A methionine in a cysteine-rich loop marked the site, lying within reach of both helices of an 84-residue minibinder. The target was a bacterial 2Fe-2S iron-sulfur cluster-binding protein, or possibly one domain of it. All structures and binding effects described here came from computed models of the complex, and none was measured.

Target sequence: MNADLANQTLGGKVQFEKSGLEASSEGDASLLEIAEASGLTPRHGCRMGICHQCSCRKTSGTVMNRLTGNTSGPGDESIQLCISIPHGPVAIDV

Starting binder: SNNKLKIIILRRQLKRLKKDFRLMAKEYKKSIRRARRYKRTGYKPKKGDKKYRRYRRDIRRLYYYRLGKRIYRRQKRRLRREIN

Structure prediction before any mutation:
């Protein structure tokens, strides 16, 4: 039972398509935090999902919105890096 | 249902929420102070003034800070209820 909850599976492999970098996340870090840890400096501001300075294109994969708990679809869409947590493998245009 | 693991996850989410708000407040600190001074003194530069962009940014950041504080308080209350 504990393995199943831990195996809901926040985190995953992150492909940064513009930079060519790849990272892995082991939990509930946002894509903004993962990018910063990888040495990237994406645009951001409020870190709270308000100002939309961190919006970017997710080309594939699923993210969870940290504030609502909702998951995205798996496809190409705009997301906010600061509140988006990878939910499995994800590719973003950063 | 595993309440112990659920509580650990919720407490970690609460710690991240507090960190995110602290970082926003730190990033916006000067803008907030300047914007409060503008309101207190009636300062409002005209469009075209060299300081107009900074004025607009500072006002916008004070608004975002107030909204972020509301989000922070609401989410903190929600998470604490779920832990309970």
């Amino acid at each position: 039972m504990n393995a199943d909850l831990a195996n809901q599976t926040l985190g995953g492999k992150v492909q940064f398509e513009k930079s060519g970098l790849e990272a892995s996340s082991e939990g509930d870090a946002s894509l903004l935090e993962i990018a910063e840890a990888s040495g990237l400096t994406p645009r951001h501001g409020c870190r709270m999902g308000i100002c939309h300075q961190c919006s970017c294109r997710k080309t594939s994969g699923t993210v969870m919105n940290r504030l609502t708990g909702n998951t995205s679809g798996p496809g190409d869409e705009s997301i906010q890096l600061c509140i988006s947590i990878p939910h499995g493998p994800v590719a973003i245009d950063v | 249902s595993n309440n112990k693991l659920k509580i650990i996850i919720l407490r970690r989410q609460l710690k991240r929420l507090k960190k995110d708000f602290r970082l926003m407040a730190k990033e916006y600190k000067k803008s907030i102070r300047r914007a409060r001074r503008y309101k207190r003194t009636g300062y409002k530069p005209k469009k075209g003034d060299k300081k107009y962009r900074r004025y607009r940014r500072d006002i916008r950041r004070l608004y975002y800070y107030r909204l972020g504080k509301r989000i922070y308080r609401r989410q903190k209350r929600r998470l604490r209820r779920e832990i309970n």

In the starting model, binder helix 1 placed R12, R16 and D20 at a charged patch formed by target D28, E33 and R66. Further along, binder L23, M24 and Y28 met the target loop from G45 to M48. Helix 2 set Y64, L67 and I71 against target M48, I50 and C51, while its Q75 hydrogen bonded to the backbone of the target's own L67. Each trial made one binder mutation in the best design so far.

In trial 1, the G68->D mutation decreased the binder's predicted affinity for the target. The glycine, in helix 2, had only grazed target M48 and I50, and with aspartate there the complex could not be modelled reliably. A carboxylate probably fitted poorly so close to two hydrophobic side chains. The starting design stayed in place.

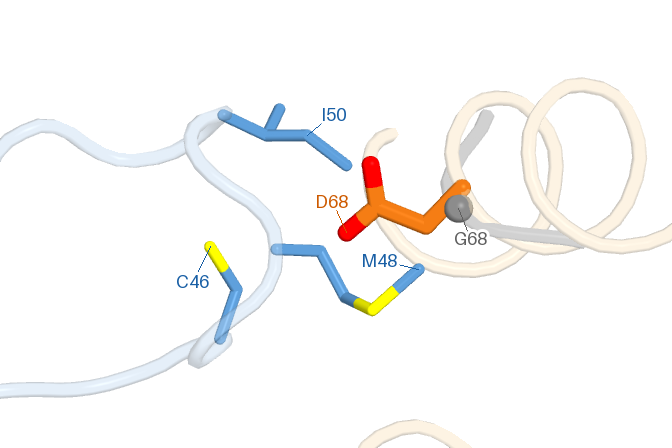
G68->D laid onto the earlier pose near target C46, M48 and I50, with the old side chain in gray, the new one in orange and target residues in blue. Here and below, any dashes link polar atoms that lie close in one sampled model; the text counts only contacts that most of the models share.

In trial 2, the Y28->Q variant outperformed the starting design in predicted binding and was carried forward. Tyrosine had rested against target G45 and C46 and hydrogen bonded to the C46 backbone, whereas glutamine bonded to the G45 backbone. Binder L17 and F21 gained packing against target M48, and L17 also reached target L67, while binder R12 and M24 lost their packing with target D28 and M48, respectively. A slimmer polar side chain may have let helix 1 settle differently while still holding the loop.

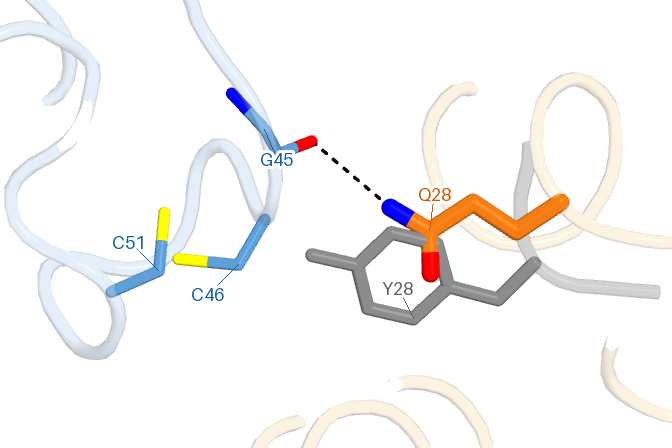
Y28->Q beside target G45, C46 and C51.

In trial 3, modelled binding after D20->N was far better than that of the best design so far, and the mutation was kept alongside Q28. Aspartate had formed a salt bridge with target R66 and touched R47, but it also sat near the negative charge of target E33. Asparagine hydrogen bonded to E33 instead. Turning that repulsion into a favorable contact apparently outweighed the lost bridge. Nearby, binder Q13 moved its hydrogen bond with target D28 onto that residue's backbone.

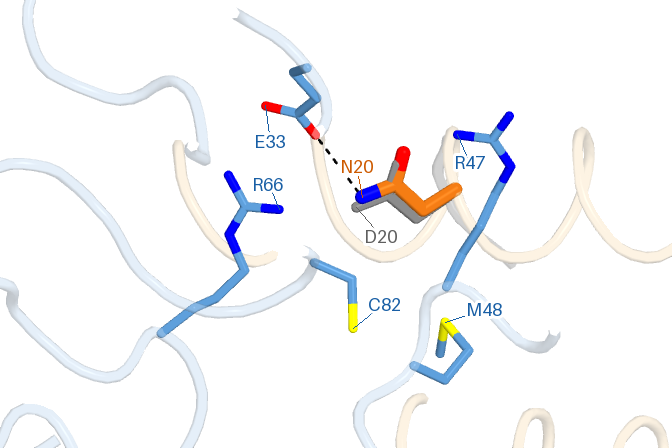
D20->N among target E33, R47, M48, R66 and C82.

Trial 4, L17->K, sent predicted binding sharply downward. Leucine had nestled against target M48 and L67, and the lysine variant yielded no dependable pose. The likely cause was the cost of putting a charged amine between two nonpolar side chains.

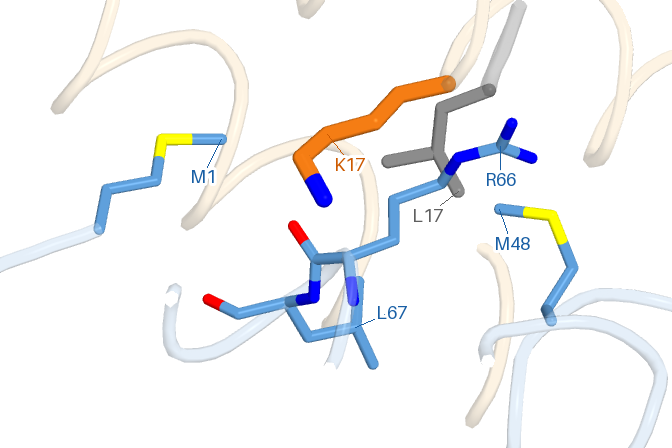
L17->K laid onto the earlier pose, near target M48, R66 and L67.

In trial 5, the Q28->L mutation greatly decreased predicted affinity. Leucine had no side-chain donor to replace glutamine's hydrogen bond to the backbone of target G45, and the binder's placement became uncertain. Both tyrosine and glutamine had bonded to this loop's backbone, which suggested that the position needed a polar group more than hydrophobic bulk.

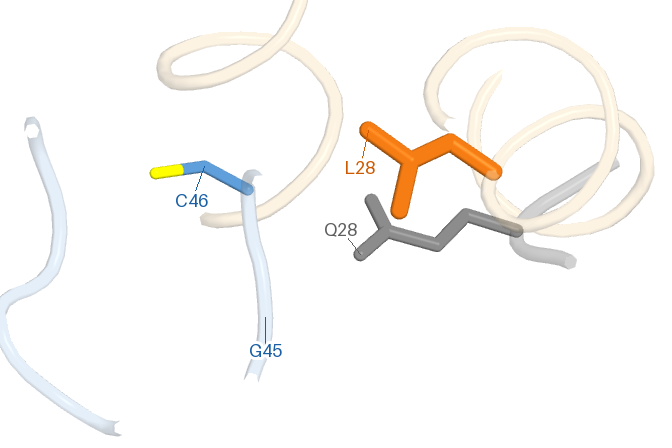
Q28->L next to target G45 and C46.

In trial 6, the R16->L variant underperformed the best design so far in computed binding. Arginine had made salt bridges with target D28 and E33 and a hydrogen bond to the D28 backbone, while leucine merely lay against target D28 and R66. The pose shifted, binder Q13 changed hydrogen-bond partners, and binder L17 left target M48. Neither relief from the like charge of target R66 nor a new bridge from binder K19 to target E33 seemed to repay these losses.

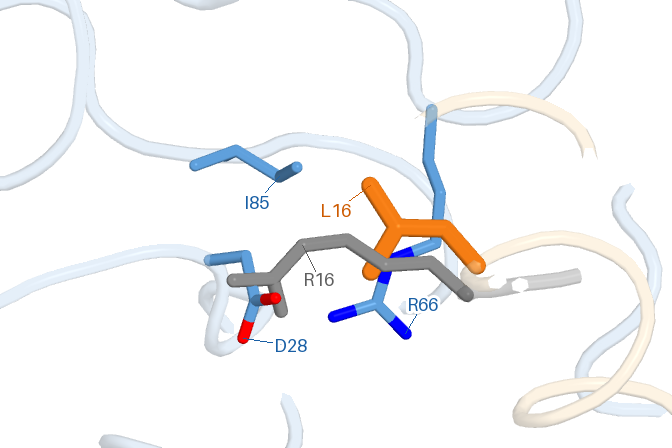
R16->L with target D28, R66 and I85, the old binder laid onto the new pose.

In trial 7, predicted binding after Y64->F was worse than that of the best design so far. Both rings packed against target I50 and C51, and the tyrosine hydroxyl had shown no hydrogen bond to the target, so the local contacts did not explain the drop. Packing was lost elsewhere, between binder R16, L17 and I71 and target R66, L67 and M48, respectively.

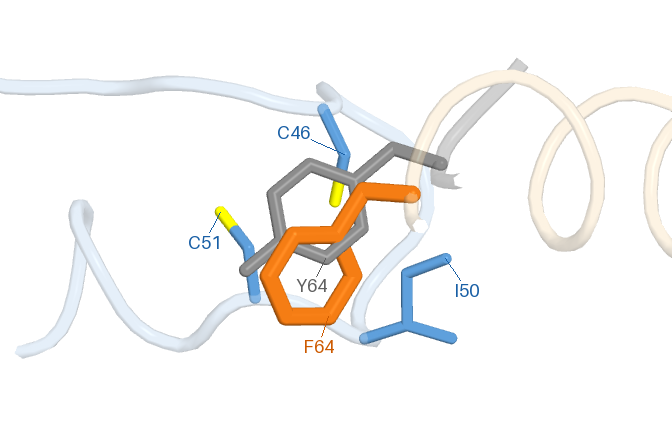
Y64->F beside target C46, I50 and C51.

Trial 8, L23->R, moved predicted binding downward. Leucine had leaned on target R47. Arginine kept that contact and added a salt bridge with target E36, and distant binder L5 picked up target A6. However, the new positive charge lay close to that of R47, and the repulsion plausibly cost more than the bridge returned.

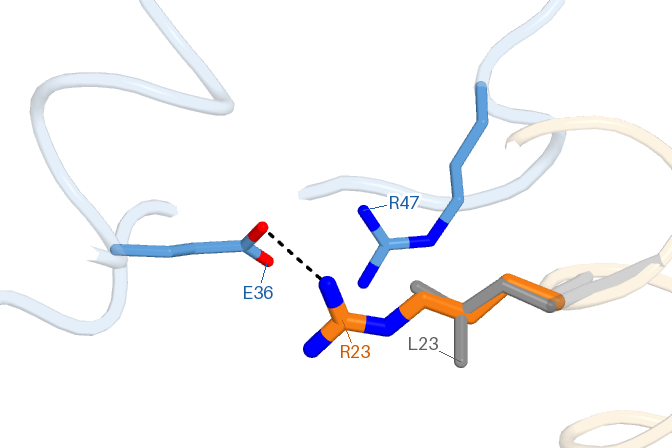
L23->R with target E36 and R47.

In trial 9, the N20->E mutation did not appreciably alter predicted affinity, so asparagine stayed. Glutamate gave up the hydrogen bond to target E33 and brought a like charge near it, but packed against E33 and R47 and formed a salt bridge with R47. Binder L5 and Q13 also gained contacts with target A6 and M64. An acid was therefore tolerable here, perhaps because glutamate, being longer than aspartate, could pair with R47 and offset the repulsion.

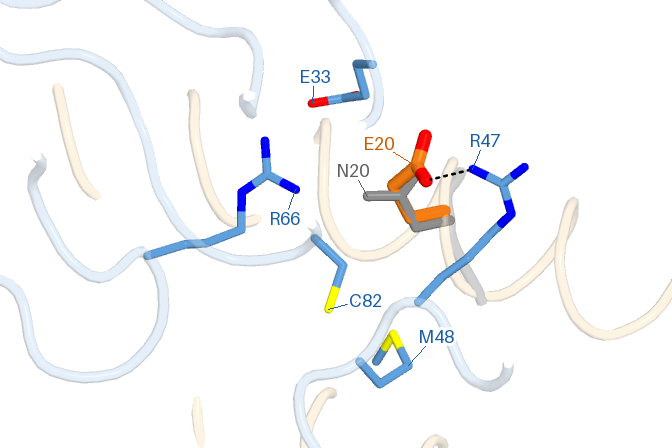
N20->E among target E33, R47, M48, R66 and C82.

In trial 10, the N2->S variant paralleled the best design so far in modelled binding and was not retained. Asparagine had brushed target A6 and Q8, and serine made equally faint contact with target D4. This end of helix 1 appeared to contribute little with either small polar residue.

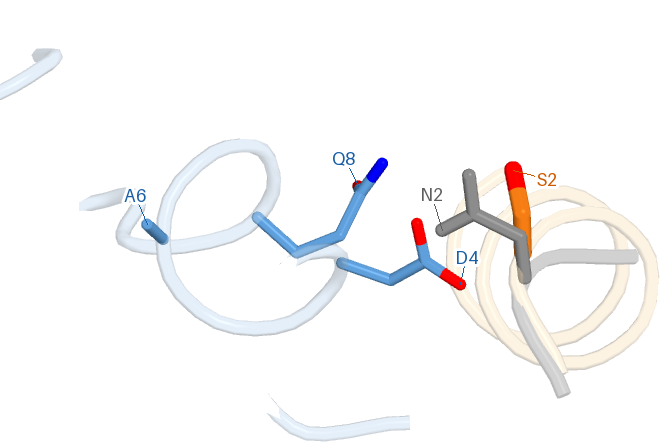
N2->S near target D4, A6 and Q8.

In trial 11, predicted binding after I71->V was on par with that of the best design so far, which kept its isoleucine. Valine, one carbon smaller, still covered target M48 and I50 but no longer reached target L67. The pose shifted, and binder Q13 lost its hydrogen bonds to target D28 and R66 while binder I9 met target N7. Preserving the hydrophobic contact with the loop may have been enough.

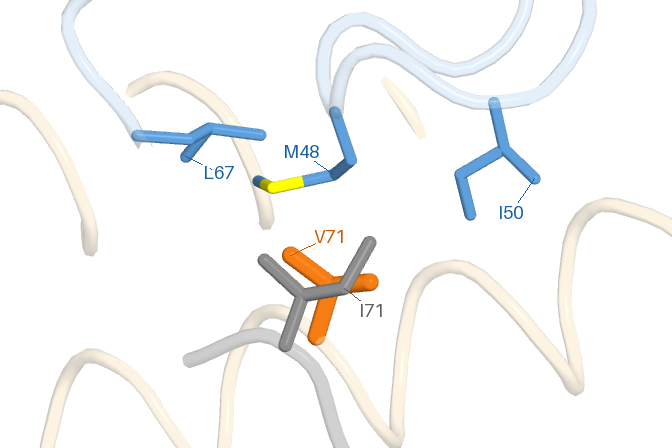
I71->V with target M48, I50 and L67.

For trial 12, L23->K, the direction of predicted binding was downward. Like arginine before it, lysine kept leucine's packing against target R47 and bridged to target E36, but set a positive charge beside R47. Two cations with the same result strengthened the inference that this position was better left uncharged than made positive.

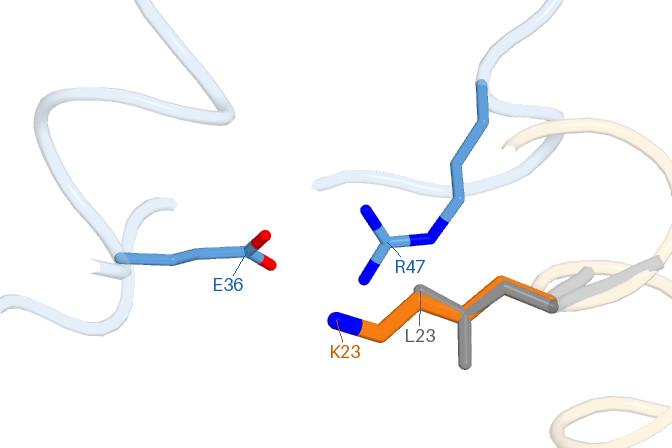
L23->K with target E36 and R47.

In trial 13, the E27->H mutation greatly reduced the binder's expected affinity. Glutamate had formed a salt bridge with target R47, and the histidine variant could not be placed on the target with confidence. A mostly neutral imidazole was presumably a poor substitute for the carboxylate facing that arginine.

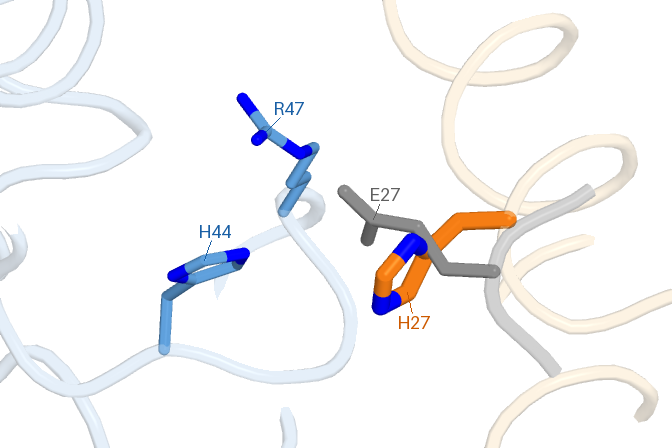
E27->H near target H44 and R47.

In trial 14, the G68->A variant fell short of the best design so far in predicted binding. Where glycine had hardly met the loop, alanine packed against target M48, as did binder Y72. Yet binder Q13 lost its hydrogen bonds to target D28 and R66, binder L17 left target L67, and binder E27 came near the like charge of target E36. Together with the aspartate result, this suggested that even a small side chain here disturbed the fit.

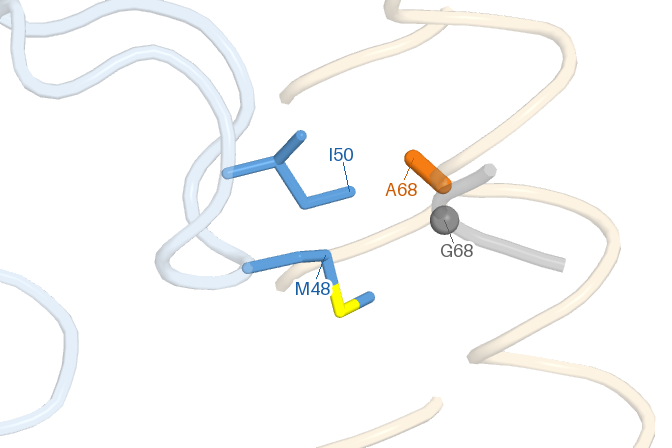
G68->A beside target M48 and I50.

In trial 15, computed binding after I9->L was level with that of the best design so far, and isoleucine remained. It had skimmed target L5 and Q8, whereas leucine rested on target N7. Exchanging these similar hydrophobic residues at the edge of the interface seemed to matter little.

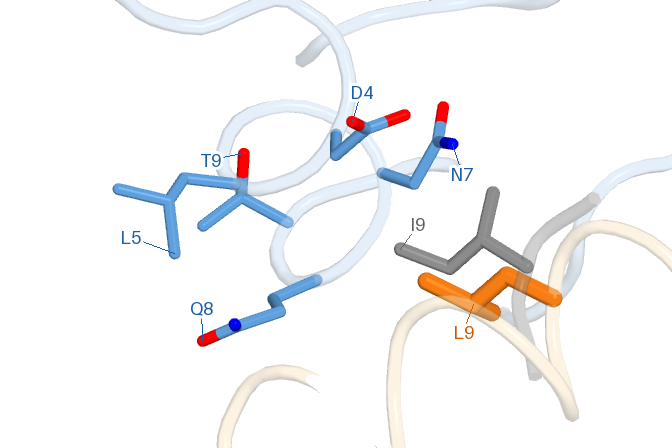
I9->L near target D4, L5, N7, Q8 and T9.

Trial 16, E27->K, took predicted binding steeply downward. The mutation reversed the charge that had paired with target R47, and no trustworthy pose emerged. With histidine also faring much worse than glutamate, loss of the salt bridge was the simplest shared explanation, and lysine probably added repulsion.

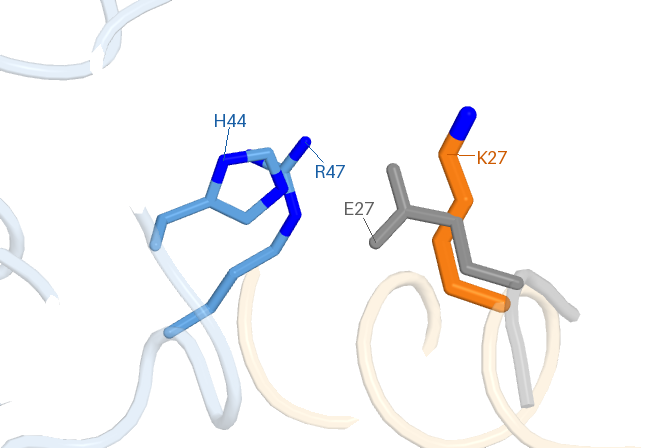
E27->K laid onto the earlier pose, near target H44 and R47.

In trial 17, the R12->N mutation increased predicted affinity and was carried forward with Q28 and N20. Although arginine had bridged to target D28 in the starting model, by this stage it made only glancing contact. The shorter asparagine packed against D28, and neighboring binder Q13 gained contact with target M64. A compact polar residue may have fitted better than a long charged one that had lost its partner.

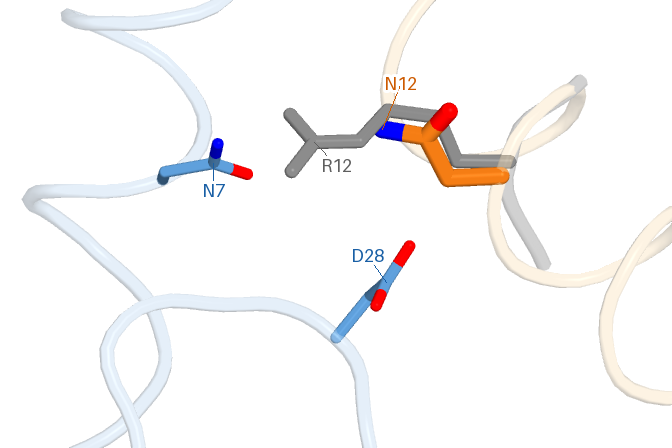
R12->N with target N7 and D28.

In trial 18, the Q75->R variant underperformed the best design so far in predicted binding. Both side chains lay against target L67, but arginine hydrogen bonded to the backbone of target M48 instead of that of L67. The pose shifted, binder N12 and Q13 lost contacts with target D28 and M64, and binder E27 approached target E36. The longer side chain seemed to gain its new bond at the expense of helix 1.

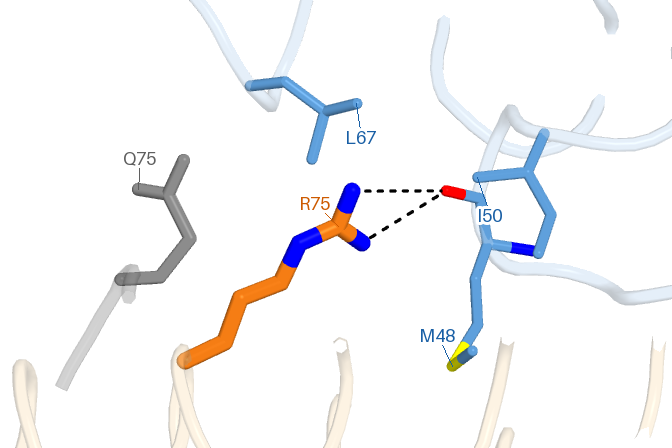
Q75->R beside target M48, I50 and L67.

The best design overall came from trial 17 and carried R12->N/D20->N/Y28->Q. Its predicted binding was far better than that of the starting design, and its interface was modelled with confidence.

Final binder: SNNKLKIIILRNQLKRLKKNFRLMAKEQKKSIRRARRYKRTGYKPKKGDKKYRRYRRDIRRLYYYRLGKRIYRRQKRRLRREIN

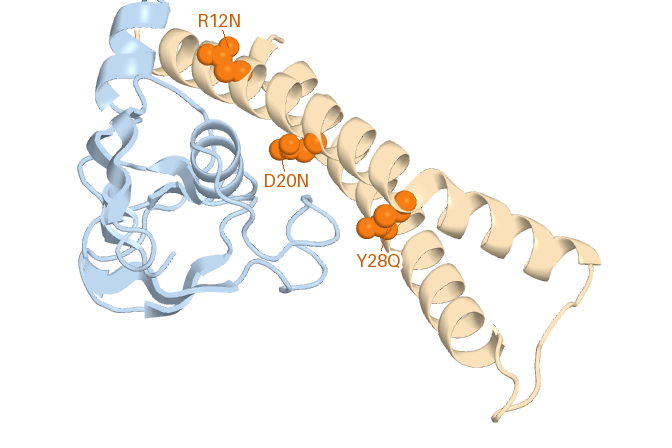
The whole final complex, with the target in pale blue, the binder in pale orange and the side chains that differ from the start as orange spheres.

At the target's charged patch, the predictions favored a binder with R16 bridging D28 and E33, a compact asparagine at 12, and asparagine at 20 to hydrogen bond with E33. Glutamate served about as well at 20, but aspartate did not. Around target R47, they favored glutamate at binder position 27 and uncharged leucine at 23. Glutamines at 28 and 75 suited the backbone of target G45 and L67. The nonpolar surface of target M48, I50, C51 and L67 was best served by binder L17, Y64 and either isoleucine or valine at 71, with glycine at 68 apparently leaving room for the loop. Positions 2 and 9 tolerated the conservative changes tried.

The largest predicted losses came from putting lysine at binder position 17, replacing the acid at 27, or making 28 purely hydrophobic. The models also disfavored a positive charge at 23, alanine or aspartate at 68, leucine at 16, phenylalanine at 64 and arginine at 75.